Client: A glutamate sits among the aromatic side chains of the site I want to bind, on a bacterial nuclear transport factor 2 family protein. My binder is a nanobody, and both chains are numbered sequentially.

Target: MSIPDTKQLLHWADQYVALWNSGDKEAWSANWRAVAPGDFRMLDPVGTPEKQGFEHCALDSWDLFQPTVRFRIQPGTLFVCGNEVAWVMENHFTDNGVEGNVVSIETYRFEADGSVVIRTYYRVPDHQDGAMGEIFQTYLP

Starting nanobody: QLQLVESGGGLVQAGGSMRLSCAASRNISALLMGWHRQAPGKQRELVAKIYDDVPYYADSVKGRFTISRDNTKNTVYLQMNSLKVEDTAVYYCAAYARRIDTWYWGQGTQVTVSS

Co-folded model of the target and the binder:
């Protein structure tokens, strides 16, 4: 296995959004595995315990969010630098008649063994209680 | 879209044990799950939370309560041991979906600890 090149990563990013939005889980999964056939590790967000495995990192998120969330990479924010991809994702959703948009920063590091490390960044919620912020800090090294 | 339903509450003697269950209507493996409680006249407070099988506990319940989850059943549990009268409250299951910045709450289950 080798690190995906820039053309492969640009294609992957385009199809990641397109296939998610069209609802084609099989194609979305295959697009992922074309660039990352090895292990998945994900910090979602950074500061929380690492998730491991393609099912837990990608497919569980699909099952939970795809029915109500549509993706758009914010224009001008897709960067491919060597073996890393970064973007600002607009997460457009409808839940029980309420519409919204949550912005995330997401980074992807692809390795020669076919593995990928995914890191996500969100605004820390400040509306519930300090314990939400504490759970994230509790898991930091 | 996500529904949470608590069960297992009731009356228990001090020093006793009780297990609460929270059944989710969808896959919970990508969620921060937790238990909160609200005693009469007090604000709702965190009891325990769990993300990717790593738990966190409020100081008042450490060593007495255990949170766990079974993703194959979409269920979260709170095992409460060595119960005290001050644990009397309505216990709420909660889930947080970060990608949509949304909290989901159950309707609560009453736990009453008698001396």

Consultant: That is the target's E106, which forms a salt bridge with R99 in the nanobody's CDR3 loop. CDR1 lies against target D60 and L64, and CDR2 against target P49 and K51. All structures and binding outcomes here are computed rather than measured, so they may be mistaken. Each candidate is compared with the baseline, the best design so far.

Client: Does L32W+W103Q make the nanobody stick better?

Consultant: No, predicted binding is far worse. In the baseline, L32 in CDR1 rests on target M132, and W103 in CDR3 grazes target H127. The candidate has no reliable bound structure, so neither mutation can be singled out.

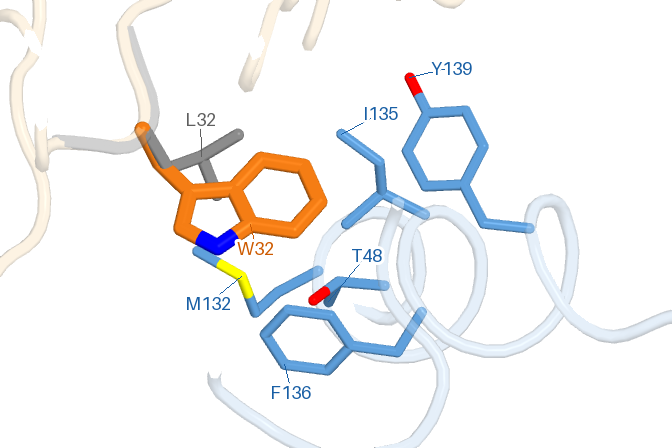
L32W overlaid on the earlier pose, with the old side chain gray, the new one orange, and target residues including M132, I135 and Y139 blue. These views use one predicted model apiece and draw its polar contacts as dashes; a bond that most other predictions lack is treated as absent in the text.

Client: How does V54E+Y96F fare against the baseline?

Consultant: It fares far worse in the prediction. V54 in CDR2 lies against target P49 and Y139, while Y96 in CDR3 only skims the surface. A charge may be unwelcome between those rings, but with no dependable pose that remains an inference.

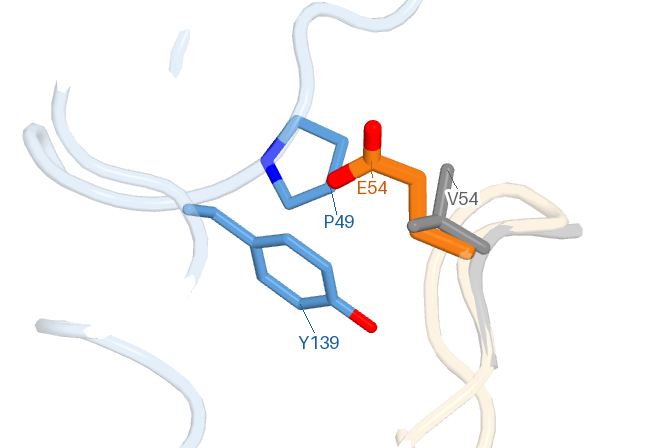
V54E overlaid on the earlier pose, beside target P49 and Y139.

Client: What is your best estimate for S29Y+I100K?

Consultant: It greatly weakens binding, by this estimate. S29 in CDR1 normally hydrogen-bonds to target D60, and I100 in CDR3 leans on target F93. Bulk at the first position or charge at the second could be responsible, but the candidate cannot be placed with confidence.

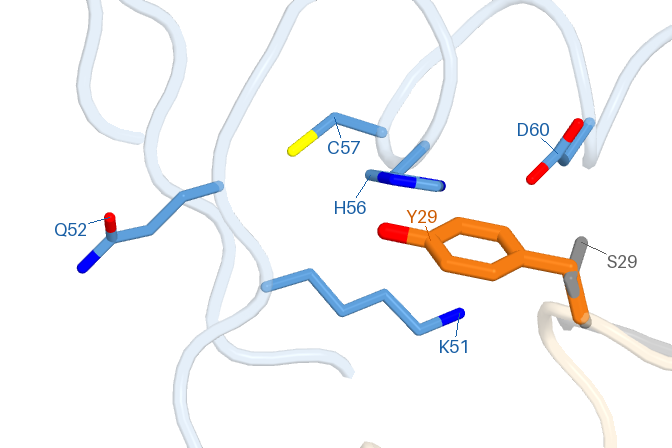
S29Y overlaid on the earlier pose, near target K51, H56 and D60.

Client: Is L31E+Y56T favourable or unfavourable?

Consultant: Unfavourable, as modelled, and how it would sit is uncertain. L31 in CDR1 has a hydrophobic partner in target L64, whereas Y56 in CDR2 hardly reaches target E134. Glutamate plausibly suits L64 poorly, though the pair leaves the cause open. The starting design remains the baseline.

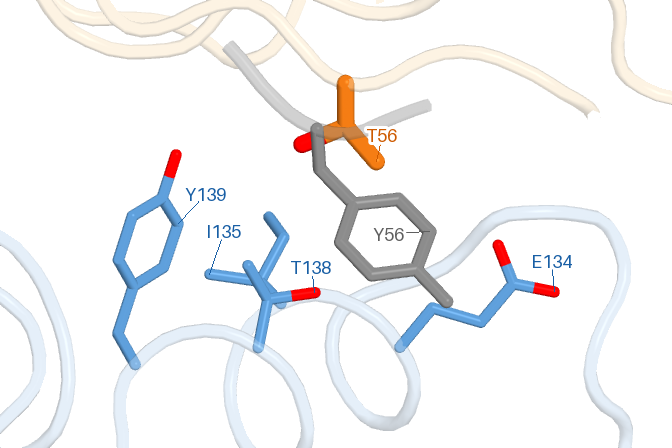
Y56T with target E134, I135, T138 and Y139.

Client: Could R98F cost the binder some grip?

Consultant: No, the predicted grip tightens. This CDR3 arginine hydrogen-bonds to the backbone of target D44 and lies against target P45 and Y122. Phenylalanine gives up the bond but keeps the packing, which suggests that this spot prefers a ring to a charge. Elsewhere, binder Y104 settles against target D95, and binder R99 loses its hydrogen bond to target Y122. R98F is carried forward.

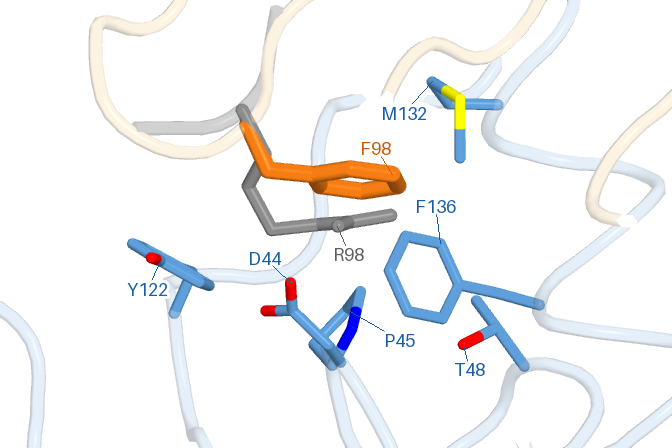
R98F among target D44, P45, Y122, M132 and F136.

Client: Does T102R+W103E improve binding?

Consultant: Yes, it is predicted to, and both CDR3 mutations join the baseline. T102 only brushes target F93 and D95. Arginine reaches across target F93 and V98, forms a salt bridge with D95 and hydrogen-bonds to its backbone. At binder position 103, tryptophan's contact with target M132 gives way to glutamate's hydrogen bond with target H127. Either mutation could supply the gain.

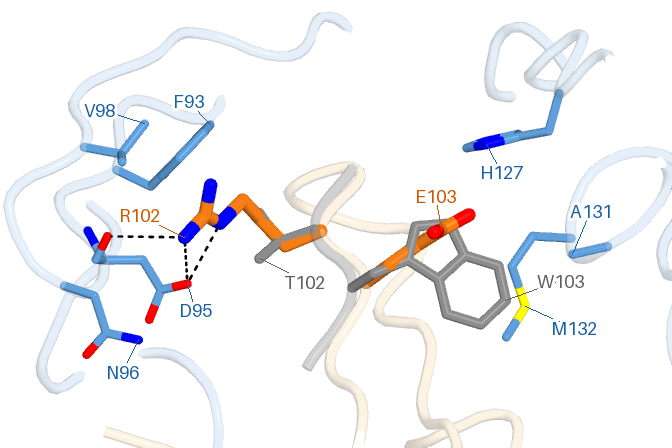
T102R+W103E with target F93, D95, V98, H127 and M132.

Client: How does Y56R compare with that baseline?

Consultant: About equally, as computed, so it is not kept. The CDR2 tyrosine now rests on target T138. Arginine retains that contact, adds a hydrogen bond to the T138 backbone and reaches target Y139. Binder K49 loses its packing against target I135, however, which may offset the additions.

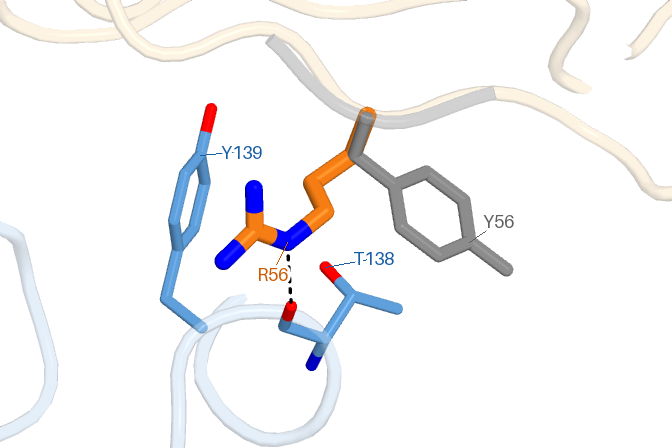
Y56R beside target T138 and Y139.

Client: Would A30G+Y104R strengthen, weaken or preserve binding?

Consultant: Weaken it, by this estimate. CDR1 position 30 makes only glancing contact either way. In CDR3, Y104 both packs against and hydrogen-bonds to target D95, and arginine substitutes a salt bridge. Binder R102 also loses its bond to the D95 backbone, and binder I100 leaves target F65. The new charge pair seemingly fails to cover those losses, though glycine's flexibility could also matter.

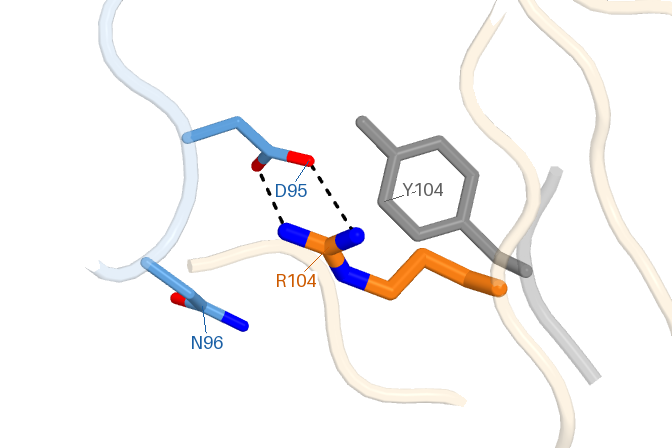
Y104R beside target D95 and N96.

Client: Is D52V+D101M favourable for binding?

Consultant: Favourable, in the prediction, and both are carried forward. In CDR2, valine keeps aspartate's contact with target K51 and adds target P49. In CDR3, methionine fits against target V102 and P125, which the aspartate scarcely reaches. Replacing acids beside nonpolar surfaces probably helps, even though binder S29 and Y51 lose hydrogen bonds to target D60 and K51. The credit belongs to the pair.

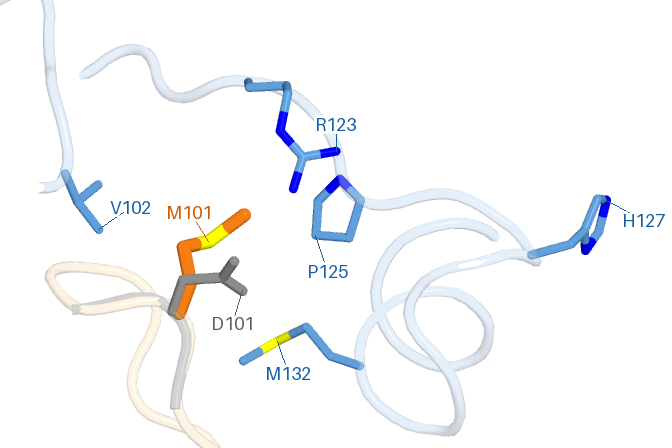
D101M with target V102, R123, P125 and H127.

Client: Could Y96F+R102L loosen the grip?

Consultant: No, the modelled grip stays about as before, and so the baseline stands. The ring at binder position 96 shifts from target A131 and I135 toward P125 and D129, keeping M132. Leucine at 102 loses arginine's polar bonds but still lies against target F93 and D95, while binder N27 and S29 regain hydrogen bonds to target D60. In this combination, the salt bridge looks dispensable.

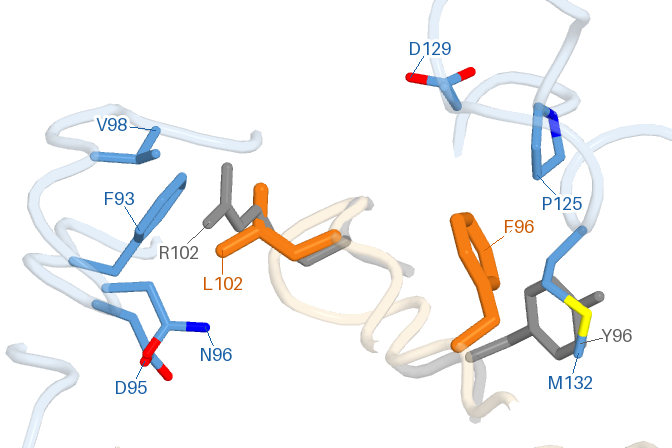
Y96F+R102L with target F93, D95, P125, D129 and M132.

Client: Does V52I+A97V make it stick better?

Consultant: No, predicted binding gets worse. Isoleucine in CDR2 keeps target K51 but loses P49, and valine in CDR3 meets target F65 just as alanine does. Nearby, binder R99 and I100 part from target F71 and F65, and binder R102 loses its bond to the target's D95 backbone. The extra bulk may nudge CDR3 out of place.

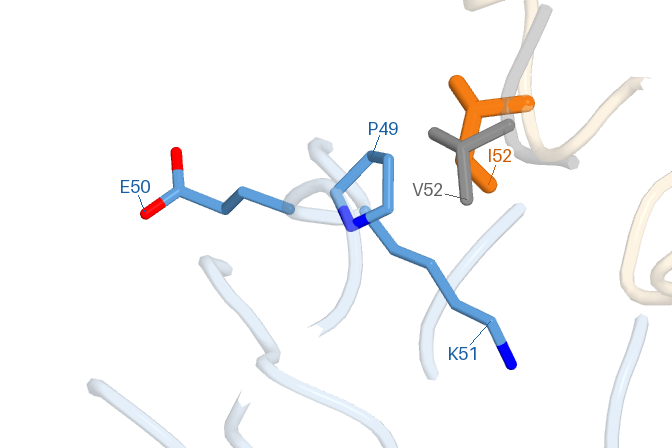
V52I beside target P49, E50 and K51.

Client: How does R99L fare?

Consultant: About equally, in the prediction, so R99 stays. Leucine forfeits the salt bridge to target E106, the hydrogen bond to N91 and the contact with F71. It still fits against target F65, N91 and Y122, and adds V69. I infer that filling this aromatic pocket can make up for leaving its glutamate unpaired.

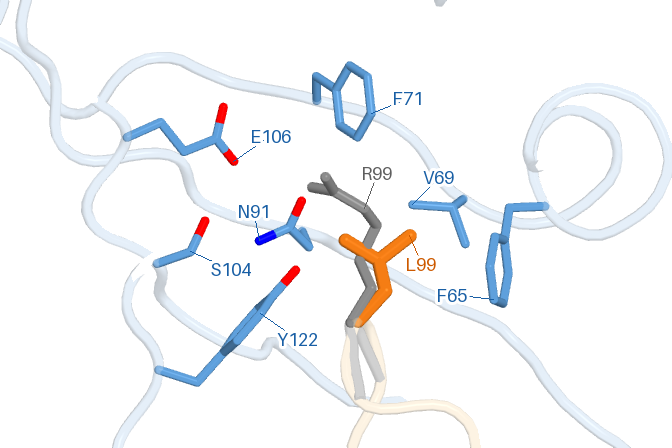
R99L among target F65, V69, F71, N91, E106 and Y122.

Client: What would you estimate for L32W alone?

Consultant: It weakens binding, by this estimate. The CDR1 leucine now sits against target I135 and Y139, and tryptophan adds target T48 and F136. Yet binder I100 and R102 lose their packing against target F65 and D95. The large ring may win local contact at the expense of CDR3's fit, which is also consistent with the poor showing of L32W+W103Q.

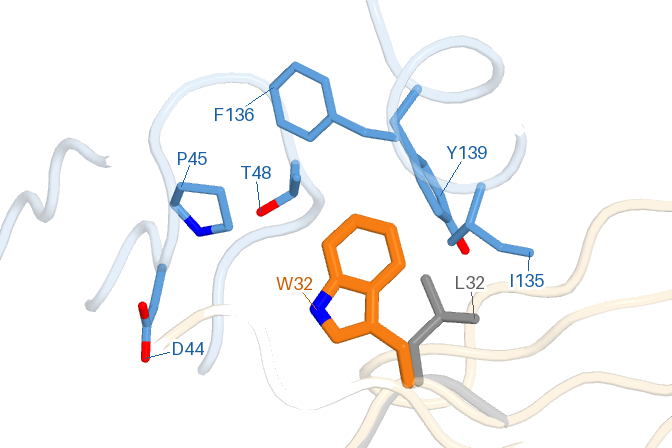
L32W among target T48, I135, F136 and Y139.

Client: Is A30V favourable or unfavourable?

Consultant: Neither; it looks neutral as modelled and is left out. Valine keeps alanine's contacts with target D60 and L64 and adds K51 and S61. Its CDR1 neighbours N27 and S29 gain hydrogen bonds, while binder R26 loses its bond to the target's L64 backbone. The contacts do not explain the lack of a gain.

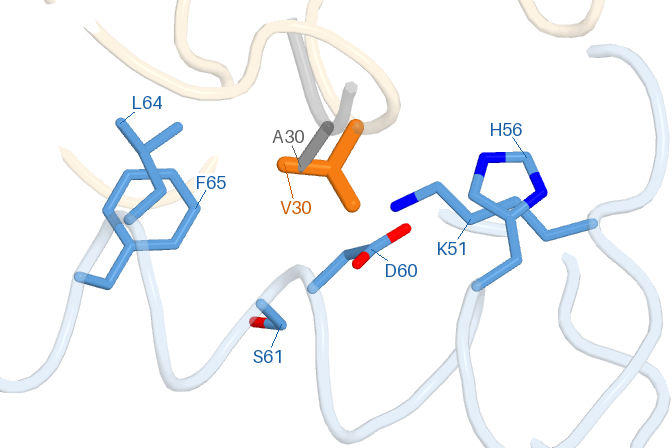
A30V with target K51, D60, S61 and L64.

Client: Could M101W cost some grip?

Consultant: No, the expected grip is much the same, and methionine stays. Tryptophan keeps target P125 and trades target V102 for R123, D129 and M132. Binder R99 and R102 lose some packing, so the larger side chain seems mainly to redistribute contact.

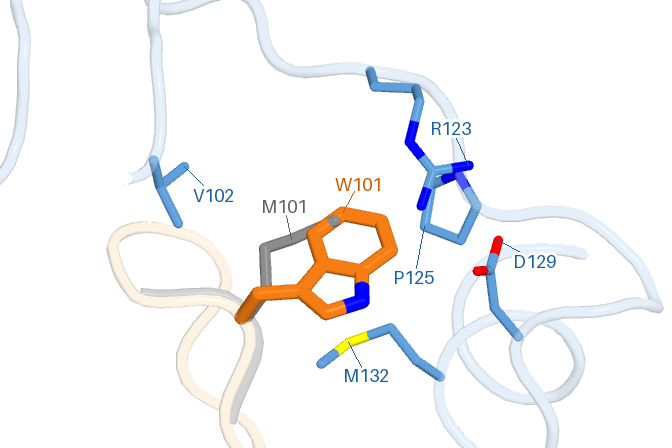
M101W with target V102, R123, P125, D129 and M132.

Client: Does A30N+R99K bind any better?

Consultant: No, predicted binding stays roughly where it is, and neither mutation is kept. Asparagine exchanges alanine's packing for hydrogen bonds to target K51 and H56. Lysine touches target F65 and N91 but, despite its charge, makes no salt bridge to E106. As with leucine, that bridge appears optional.

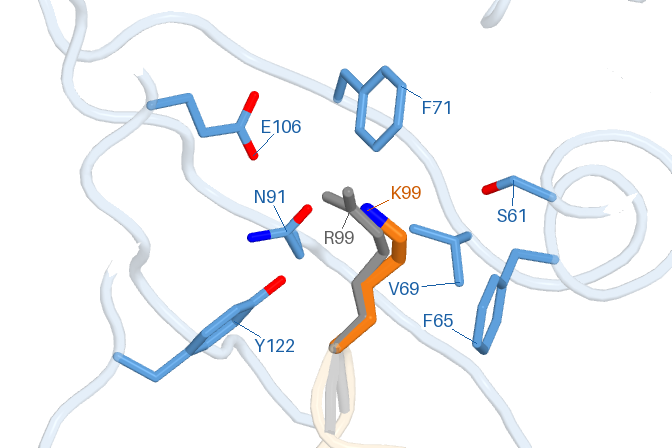
R99K among target F65, F71, N91, E106 and Y122.

Client: How does M101N compare with the baseline?

Consultant: It fares about equally, as computed, so the baseline is unchanged. Asparagine only grazes target V102 and P125, where methionine sits snugly, while binder V54 gains a backbone hydrogen bond to target Y139. Since methionine, tryptophan and asparagine all serve, the D52V+D101M gain may owe more to removing an acid, or to the valine, than to methionine's packing.

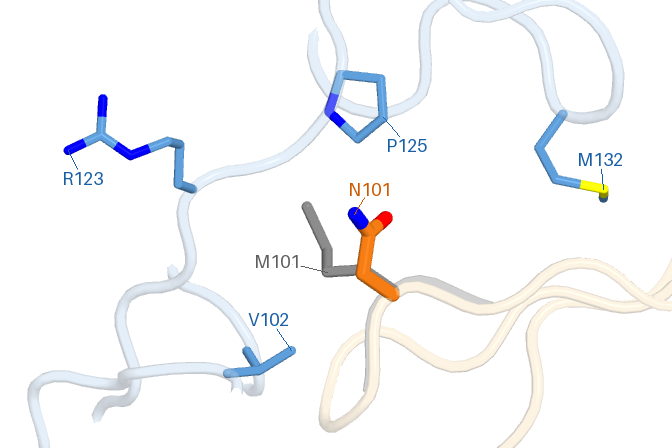
M101N beside target V102, R123, P125 and M132.

Client: Would R102P strengthen, weaken or preserve binding?

Consultant: Weaken it greatly, by this estimate, with no trustworthy pose remaining. Proline cannot reproduce arginine's reach over target F93 and V98 or its bonds to D95. Because leucine is tolerated here alongside Y96F, I suspect a distorted CDR3 backbone more than the missing charge.

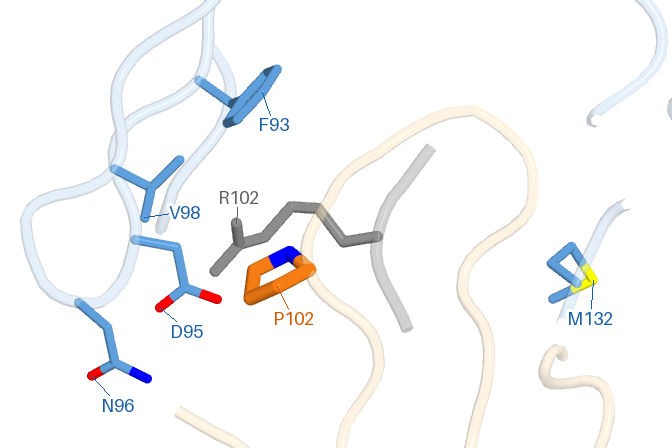
R102P with target F93, D95, N96 and V98.

Client: Which design comes out best overall?

Consultant: The one carrying D52V+R98F+D101M+T102R+W103E. It is predicted to bind far better than the start, with a confidently modelled interface.

Its sequence: QLQLVESGGGLVQAGGSMRLSCAASRNISALLMGWHRQAPGKQRELVAKIYVDVPYYADSVKGRFTISRDNTKNTVYLQMNSLKVEDTAVYYCAAYAFRIMREYWGQGTQVTVSS

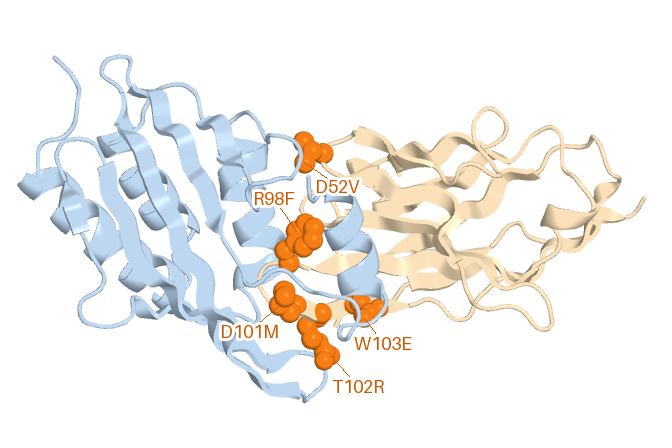
The whole final complex, with the target pale blue, the binder pale orange and the side chains that differ from the start as orange spheres.

Client: So what does this target want from a binder?

Consultant: The predictions favour a CDR3 that fits closely against its nonpolar surfaces. The clearest preference is phenylalanine over arginine at binder position 98, against target P45, M132 and F136. Binder position 99 accepts arginine, leucine or, alongside A30N, lysine, all touching target F65 and N91. Binder I100 lies on target F65 and F93, and several poorer candidates lose that F65 contact. Near target F93 and D95, the favoured arrangement is a side chain long enough to pack at binder position 102, with tyrosine at 104.

Around that core, the predictions favour modest hydrophobic residues on the binder: leucines at 31 and 32, and valines at 52 and 54, although much of that evidence comes from paired mutations. Binder positions 30 and 101 tolerate variety. The things to avoid are tryptophan at 32, proline at 102 and, more tentatively, charges at 31, 54 or 100 and extra bulk at 29, 52 or 97. Added contacts or salt bridges alone do not ensure better predicted binding, especially when CDR3 loses its fit.